# Side-chain substitutions in an antibody Fv against UPF0102 protein HNR45_000256

The starting design was an antibody Fv modelled against the bacterial UPF0102 protein HNR45_000256, where it sat across a helix, the following loop and a strand.

Target sequence: MSRHNDLGAEGEALAASYLETQGYCIQARNFRSGKGEIDIIASDGDTIVFVEVKTRSTARFGLPREAVTPFKQNMLRKTAMAYLVQLSKEIPCRFDVVEIQIHANGTYQLNQLKNAF

Starting design: VH: EVQLVESGGGLVQPGGSLRLSCAASGFTFSNFFMNWVRQAPGKGLEWVGQILIKTLGGTTHYAESVKGRFTISRDDSKNSLYLQMNSLKTEDTAVYYCARLHYIKDGGRMYWGQGTTVTVSS VL: DIVMTQTPLSLSVTPGQPASISCKSSQSLLLSSGKNALNWVLQKPGQSPQRLIYEASKRVSGVPDRFSGSGSGTDFTLKISRVEAEDVGVYYCMQDVLTWTFGQGTKLEIK

Predicted structure:
């Protein structure tokens, strides 16, 4: 199998591993409800963290960093609410973005943007 | 210590309006959904509505008995929850509580205020 | 809307004897996580309500172990193994799947 066909899956695996090294507990991956999907759901102490993972390659020059659009934000909030209903919606929560930049030599750079929206 | 203190209750005529406040302390208010619950004299507990956190859009939900007449709002900078009650009816007479819970922390405890009394009478 | 039905609505119990309260919901409270969105709340005379049980069977910290909850889906039970004088009050079941709904309440009195 080609490794570049798995780039997104590798990015999510790297993000999950990173969060675990930072003391987070992974609760779910690729959680879906209706038309929405959340890449990673983790706990940071008593706070539930909904994580959007963005994976990019530096081999694709000139691509701008994309913000999470208002439409996507609303979809993520609805999906997060569906998750919270399964546990208890009165749990503190936030949305984070984890950016992963993958280089042609296989090295990675990772940045976690807390409270991204 | 977590504290919730309701205020603003009183006597009002049918068709009138009243605004209740709930002052919160001892926790990060902006991280919590907040609920209003009422209890008519000699009756059971009745959920009135809730407001979500701003992170989830600050959406409100209401019991059918109050929808369209009551409005829940919050001011996170003042750690305050509000209930605006319009077009009051005699059946709105009750003690009004604000409440929150935390599933993981505080050993599963719910927190309630002492309540504030609203009397709707001609 | 989820309707919560309690039975009985009133209990008169001799101190030291057990008590049992039933709660039935119009819809399943079993979440996909395997947890039940069912709580038991006690309001003692002249006091604000307090939660005794959450997730159908978990005791809130500080609640005596003579209180136990059981059940799943639509049928739930609160049991008090030995009723004491301080247990007097009104017991409510409450669902919190999305919004909150209380049962009618069960008044517990000492005979």
């Amino acid at each position: 199998m080609s490794r570049h066909n798995d780039l997104g899956a590798e990015g999510e695996a790297l993000a999950a591993s990173y969060l675990e090294t930072q003391g987070y507990c992974i609760q779910a991956r690729n959680f879906r409800s209706g038309k929405g999907e959340i890449d990673i759901i983790a706990s940071d102490g008593d706070t539930i963290v909904f994580v959007e993972v963005k994976t990019r390659s530096t081999a694709r020059f000139g691509l701008p960093r994309e913000a999470v659009t208002p439409f996507k934000q609303n979809m993520l909030r609805k999906t997060a609410m569906a998750y919270l209903v399964q546990l208890s919606k009165e749990i503190p929560c936030r949305f984070d973005v984890v950016e992963i930049q993958i280089h042609a030599n296989g090295t990675y750079q990772l940045n976690q943007l807390k409270n991204a929206f | 210590e977590v504290q919730l203190v309701e205020s603003g209750g009183g006597l009002v005529q049918p068709g009138g309006s009243l605004r209740l406040s709930c002052a919160a302390s001892g926790f990060t208010f902006s991280n919590f959904f907040m609920n209003w619950v009422r209890q008519a004299p000699g009756k059971g507990l009745e959920w009135v509505g809730q407001i979500l956190i701003k992170t989830l859009g600050g959406t409100t939900h209401y019991a059918e008995s109050v929808k369209g007449r009551f409005t829940i709002s919050r001011d996170d900078s003042k750690n305050s929850l509000y209930l605006q009650m319009n077009s009051l009816k005699t059946e709105d007479t009750a003690v009004y509580y604000c409440a929150r819970l935390h599933y993981i922390k505080d050993g599963g405890r719910m927190y309630w205020g002492q309540g504030t009394t609203v009397t709707v009478s001609s | 809307d989820i309707v919560m039905t309690q039975t009985p609505l009133s209990l008169s119990v001799t101190p030291g004897q057990p008590a049992s309260i039933s709660c039935k919901s119009s819809q399943s409270l079993l979440l996909s996580s395997g947890k039940n969105a069912l709580n038991w709340v006690l309001q003692k005379p002249g006091q604000s309500p307090q939660r005794l049980i959450y997730e159908a069977s978990k005791r809130v910290s500080g609640v005596p172990d003579r209180f136990s909850g059981s059940g799943s889906g639509t049928d739930f039970t609160l049991k008090i193994s030995r009723v004491e004088a301080e247990d007097v009050g009104v017991y409510y079941c409450m669902q919190d799947v999305l919004t909150w709904t209380f049962g009618q309440g069960t008044k517990l009195e000492i005979k």

Residues are numbered sequentially along each chain, not by an antibody numbering scheme. All structures and binding outcomes here were computed, and none was measured.

In the heavy chain, CDR-H2 lay against target R77, M81, L84, C93 and F95, while CDR-H1 met target M81, K89, E90 and P92. CDR-H3 reached target D46, E90 and I91. In the light chain, CDR-L1 gathered around target Q86, and CDR-L3 touched target M81, K89 and E90. Each round made a substitution in the best design so far, the incumbent, and was judged against it.

## Round 1: light-chain K35I

Light-chain K35, in CDR-L1, had no consistent contact with the target. Replacing it with isoleucine was predicted to be helpful, and K35I was carried forward. The new side chain grazed target Q86, L87 and S88. A compact hydrophobic group may suit the end of this helix better than a flexible, charged one.

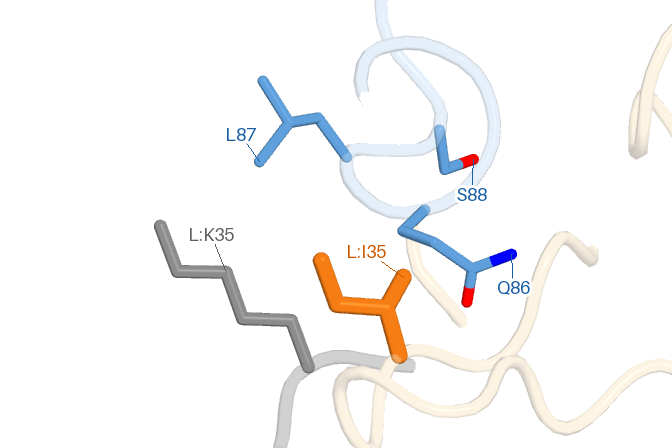
Light-chain K35I, with the old side chain in gray, the new one in orange and target Q86, L87 and S88 in blue. Only one of the repeated predictions is pictured each time, with dashes for its possible hydrogen bonds; a bond that most other predictions lack is treated as absent in the text.

## Round 2: heavy-chain H102F

Heavy-chain H102, in CDR-H3, lightly touched target K89 and E90 before it was changed to phenylalanine. The variant came out behind in the prediction and was dropped. Phenylalanine only brushed target S88 and E90, so it probably gave up histidine's polar character beside a polar loop for little packing in return.

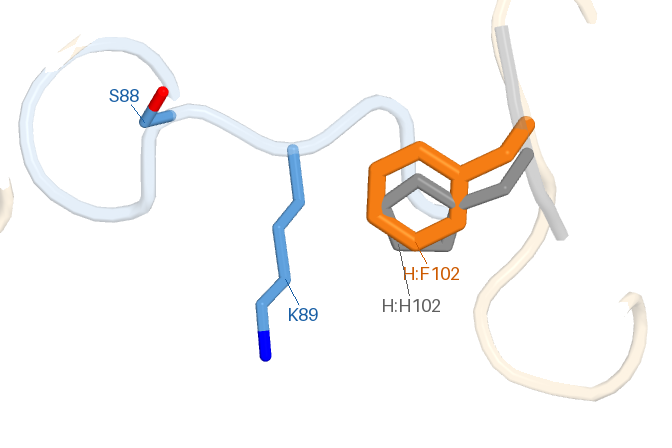
Heavy-chain H102F beside target S88 and K89.

## Round 3: light-chain I35N

Asparagine replaced light-chain I35, which skimmed target Q86, L87 and S88. Predicted affinity decreased, and isoleucine stayed. The variant could not be placed reliably on the target, leaving its contacts unknown. Since the two residues are similar in size, the result suggested a preference for a nonpolar side chain here.

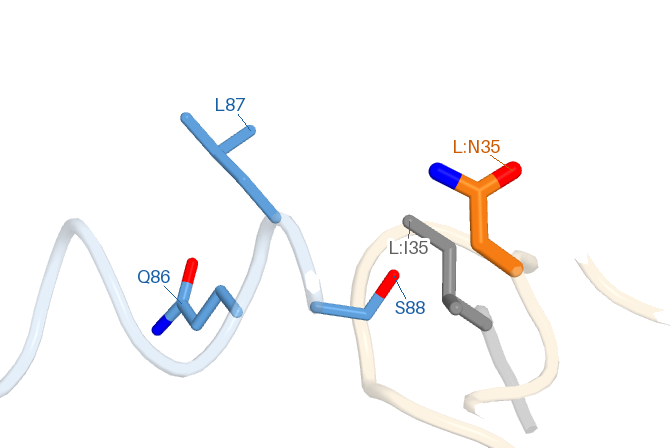
Light-chain I35N with target Q86, L87 and S88.

## Round 4: heavy-chain F33L

In the incumbent, heavy-chain F33 of CDR-H1 rested against target E90. Substituting leucine was predicted to diminish binding, and the incumbent stood. No dependable binding geometry emerged. Leucine may have sacrificed the ring's broad surface while offering nothing to the glutamate's charge.

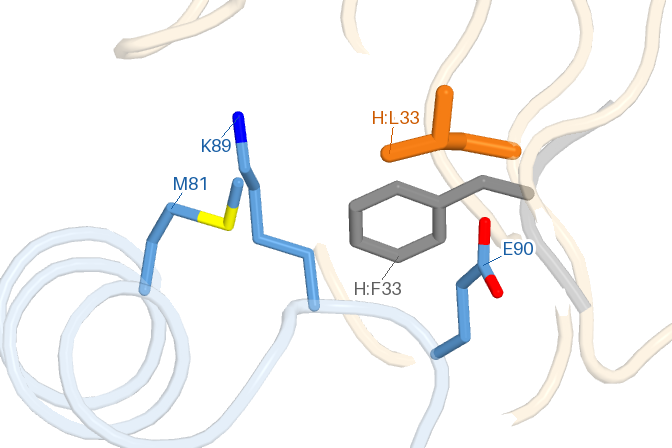
Heavy-chain F33L near target M81, K89 and E90.

## Round 5: heavy-chain F33R

The same heavy-chain F33, still against target E90, was next changed to arginine. This was predicted to be advantageous, and F33R joined light-chain K35I in the incumbent.

Arginine kept the packing against target E90 and added a salt bridge, plus a hydrogen bond from its own backbone. Heavy-chain H102 also gained a backbone-to-backbone hydrogen bond with that glutamate. Charge complementarity was the likely benefit, since neither phenylalanine nor leucine can pair with a carboxylate in this way.

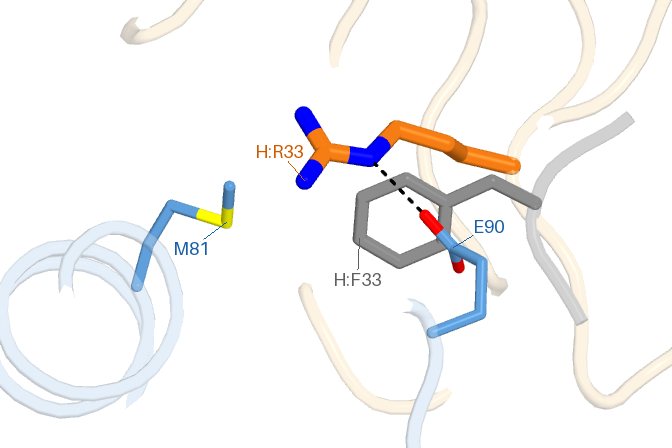
Heavy-chain F33R alongside target M81 and E90.

## Round 6: heavy-chain T55K

Heavy-chain T55, in CDR-H2, nestled against target C93 and F95 while its backbone hydrogen-bonded to target R77. Lysine here was predicted to be harmful and was not kept. The bond to target R77 survived and another formed to the backbone of target C93, but the packing disappeared. Threonine's close fit against the strand was apparently worth more than the added hydrogen bond.

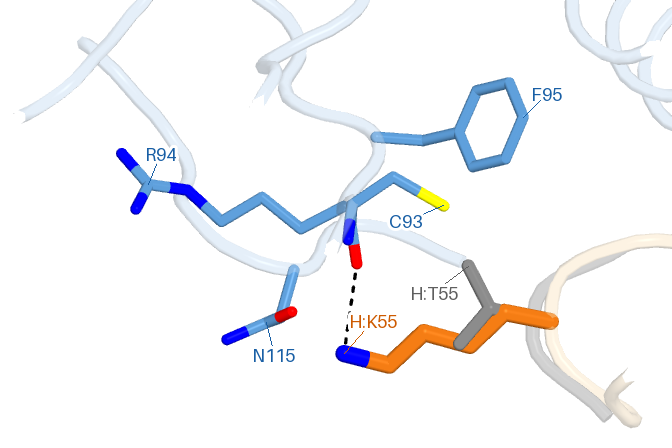
Heavy-chain T55K with target C93, R94, F95 and N115.

## Round 7: heavy-chain F32K

Lysine took the place of heavy-chain F32, a CDR-H1 residue lying against target E90. Predicted affinity decreased sharply, so phenylalanine remained.

Lysine scarcely reached target E90. Heavy-chain H102 lost its backbone bond with that residue, and heavy-chain Y103 and I104 lost their packing on target P92 and K89, respectively. The ring may help support CDR-H3, a job that a positive charge near the glutamate could not replace.

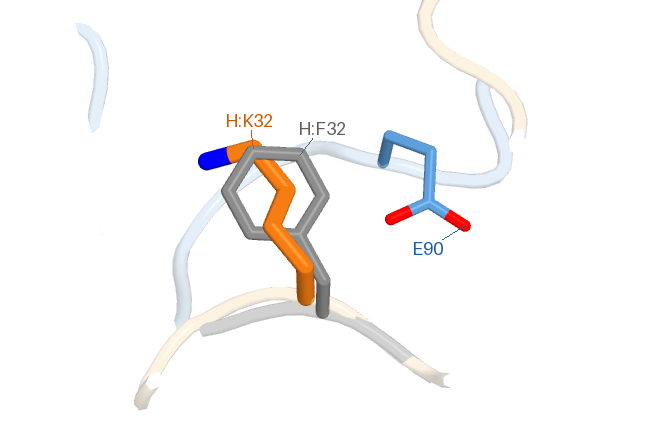
Heavy-chain F32K beside target E90.

## Round 8: light-chain L31H

Light-chain L31, in CDR-L1, leaned on target Q86 and was exchanged for histidine. The variant came out far behind in the prediction and was set aside. Its position on the target was too uncertain to read contacts from, though a rigid polar ring may fit poorly where leucine sat.

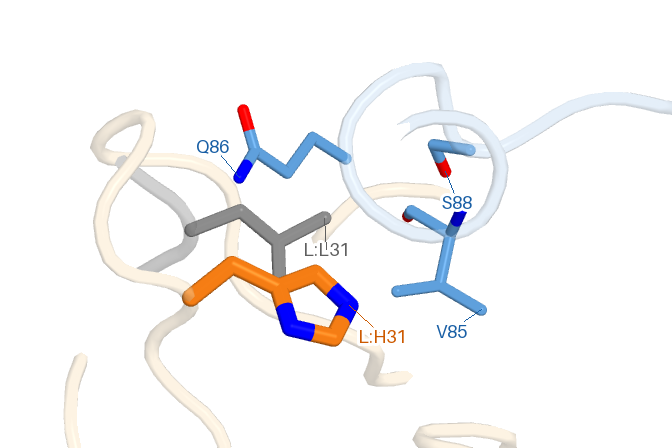
Light-chain L31H near target V85, Q86 and S88.

## Round 9: heavy-chain L101I

Heavy-chain L101, in CDR-H3, made only glancing contact with target E90. Its isomer isoleucine was predicted to be damaging, and leucine was retained. The glancing contact persisted, but backbone hydrogen bonds from heavy-chain H102 to target E90 and from light-chain S33 to target Q86 were lost. Branching closer to the backbone may have shifted the surrounding loops.

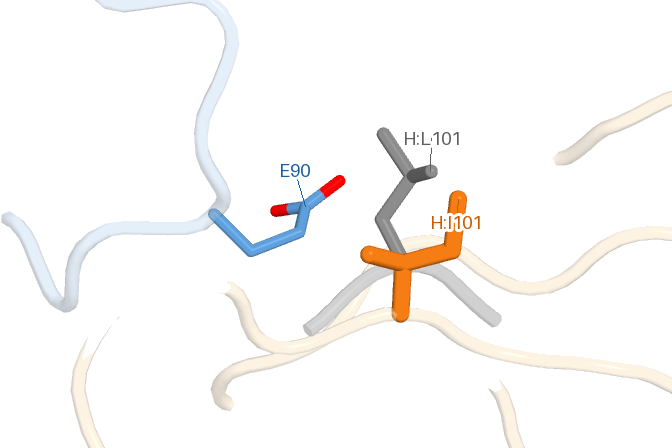
Heavy-chain L101I with target E90.

## Round 10: heavy-chain N31L

Leucine was substituted for heavy-chain N31, which sat against target P92 from CDR-H1. The change was predicted to diminish binding greatly and was discarded. Leucine still covered the proline, but heavy-chain R33 lost its backbone hydrogen bond to target E90. Asparagine perhaps helps hold CDR-H1 in the shape that bond requires.

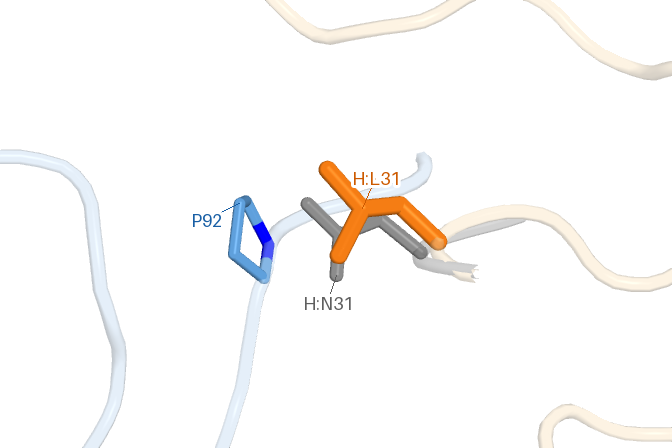
Heavy-chain N31L beside target P92.

## Round 11: light-chain L31T

Light-chain L31, packed against target Q86, was this time changed to threonine. The substitution was predicted to be very harmful, leaving the incumbent in place.

Threonine only grazed target V85 and Q86. Light-chain I35 gained packing on target L87, but light-chain S32 lost its backbone hydrogen bond to target Q86. Together with the histidine result, this suggested that leucine's shape and hydrophobicity help seat CDR-L1.

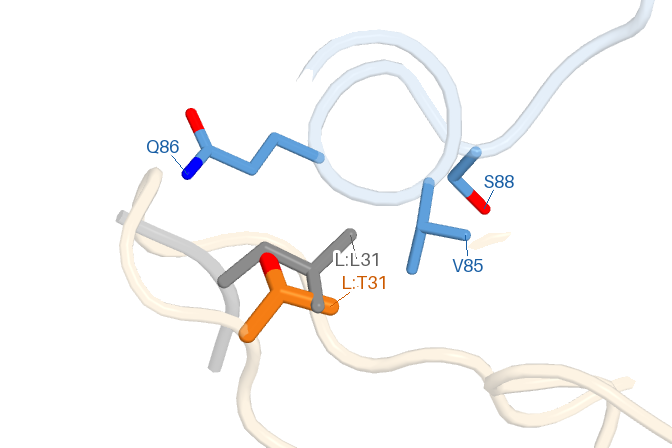
Light-chain L31T with target V85, Q86 and S88.

## Round 12: light-chain L98H

Light-chain L98, in CDR-L3, made faint contact with target M81 and V85. With histidine in its place, predicted affinity decreased steeply, and the variant was dropped. No trustworthy arrangement of the complex was available to explain the loss. A polar ring might be unwelcome beside these hydrophobic helix residues.

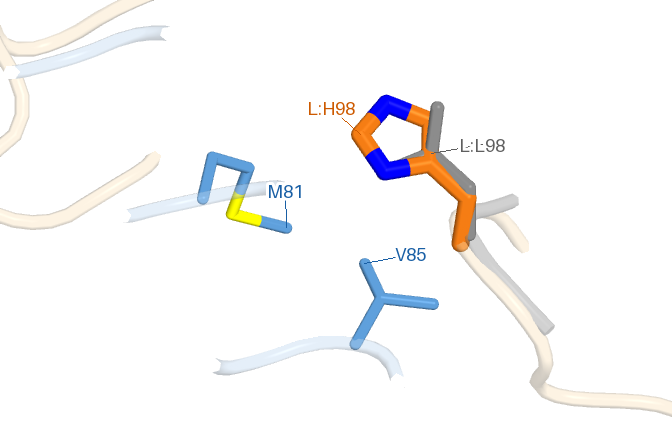
Light-chain L98H near target M81 and V85.

## Round 13: heavy-chain Y103A

Heavy-chain Y103, in CDR-H3, lay against target P92 and was trimmed to alanine. The change was predicted to be tolerated but brought no clear gain, so the incumbent kept tyrosine. Alanine merely brushed target E90, which implied that the ring's packing offered little net benefit.

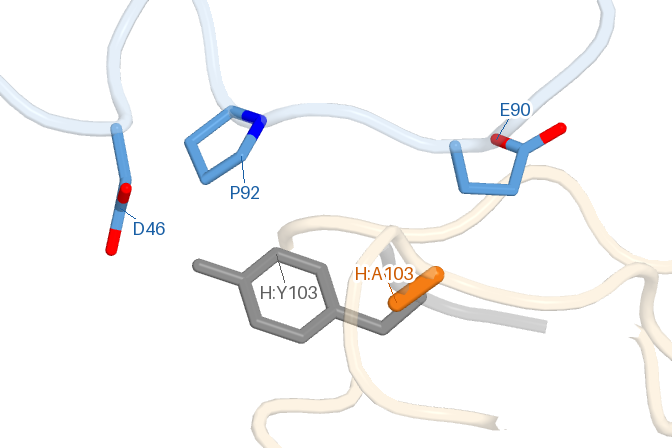
Heavy-chain Y103A with target D46, E90 and P92.

## Round 14: heavy-chain Y103G

Glycine then replaced heavy-chain Y103, entirely removing the side chain that met target P92. This was predicted to boost binding greatly, and Y103G entered the incumbent.

Glycine itself hardly touched target K89 and E90. Elsewhere, heavy-chain R33 gained packing on target M81, heavy-chain H102 hydrogen-bonded to the backbone of target S88, and light-chain E55 settled against that serine. Heavy-chain I104 lost its packing on target K89. Because alanine had also removed the ring without a gain, the likely cause was glycine's backbone freedom, or the room left by removing the last side-chain carbon.

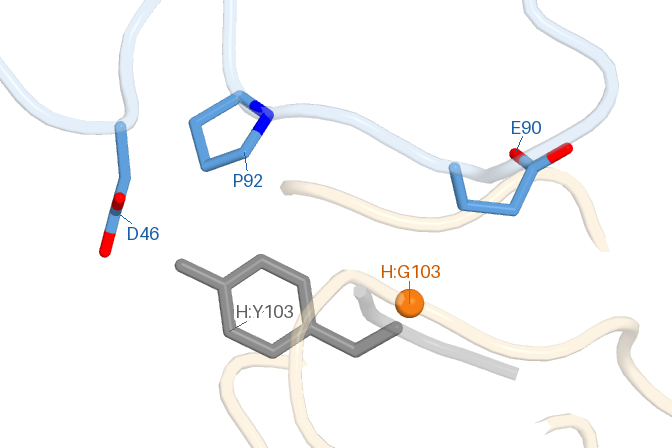
Heavy-chain Y103G with target D46, E90 and P92.

## Round 15: heavy-chain F32N

Heavy-chain F32, still resting on target E90, was changed to asparagine. The variant came out behind in the prediction and was not adopted. Asparagine made only marginal contact with the glutamate, and light-chain E55 lost its packing on target S88. As with lysine, contacts suffered beyond the substituted site, consistent with a supporting role for the ring.

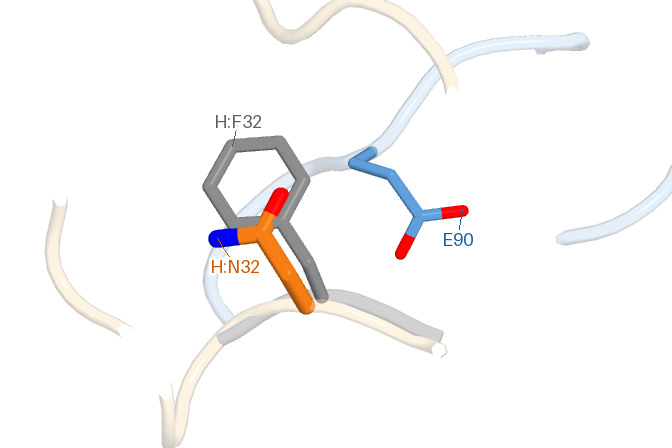
Heavy-chain F32N beside target E90.

## The design with light-chain K35I and heavy-chain F33R and Y103G

Best design overall: VH: EVQLVESGGGLVQPGGSLRLSCAASGFTFSNFRMNWVRQAPGKGLEWVGQILIKTLGGTTHYAESVKGRFTISRDDSKNSLYLQMNSLKTEDTAVYYCARLHGIKDGGRMYWGQGTTVTVSS VL: DIVMTQTPLSLSVTPGQPASISCKSSQSLLLSSGINALNWVLQKPGQSPQRLIYEASKRVSGVPDRFSGSGSGTDFTLKISRVEAEDVGVYYCMQDVLTWTFGQGTKLEIK

This variant came out far ahead of the starting design in the prediction, and its interface was modelled with confidence.

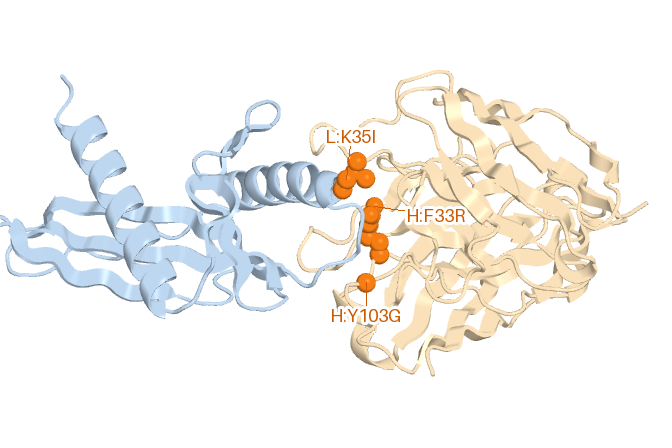
The whole final complex, with the target in pale blue, the binder in pale orange and the side chains that differ from the start as orange spheres.

## What this target wants from a binder

The predictions favored an interface centered on target E90, with arginine at heavy-chain 33 for a salt bridge, phenylalanine at heavy-chain 32 for packing, and histidine at heavy-chain 102 bonding to the target loop's backbone. Glycine at heavy-chain 103, leucine at heavy-chain 101 and asparagine at heavy-chain 31 were preferred, probably for how they position their neighbors.

On the target strand, the predictions favored threonine at heavy-chain 55 against C93 and F95. Heavy-chain L52, L56 and I104 supplied further packing but were never varied. Along the target helix and just beyond it, aliphatic side chains were preferred: leucine at light-chain 31 and 98, and isoleucine at light-chain 35. Light-chain S32 and S33 provided hydrogen bonds to target Q86.

The predictions argued against polar replacements at those aliphatic light-chain sites, lysine at heavy-chain 55, and loss of the ring at heavy-chain 32. They also disfavored substitutions, even conservative ones, that kept a local contact while disrupting the backbone hydrogen bonds to target E90 or Q86.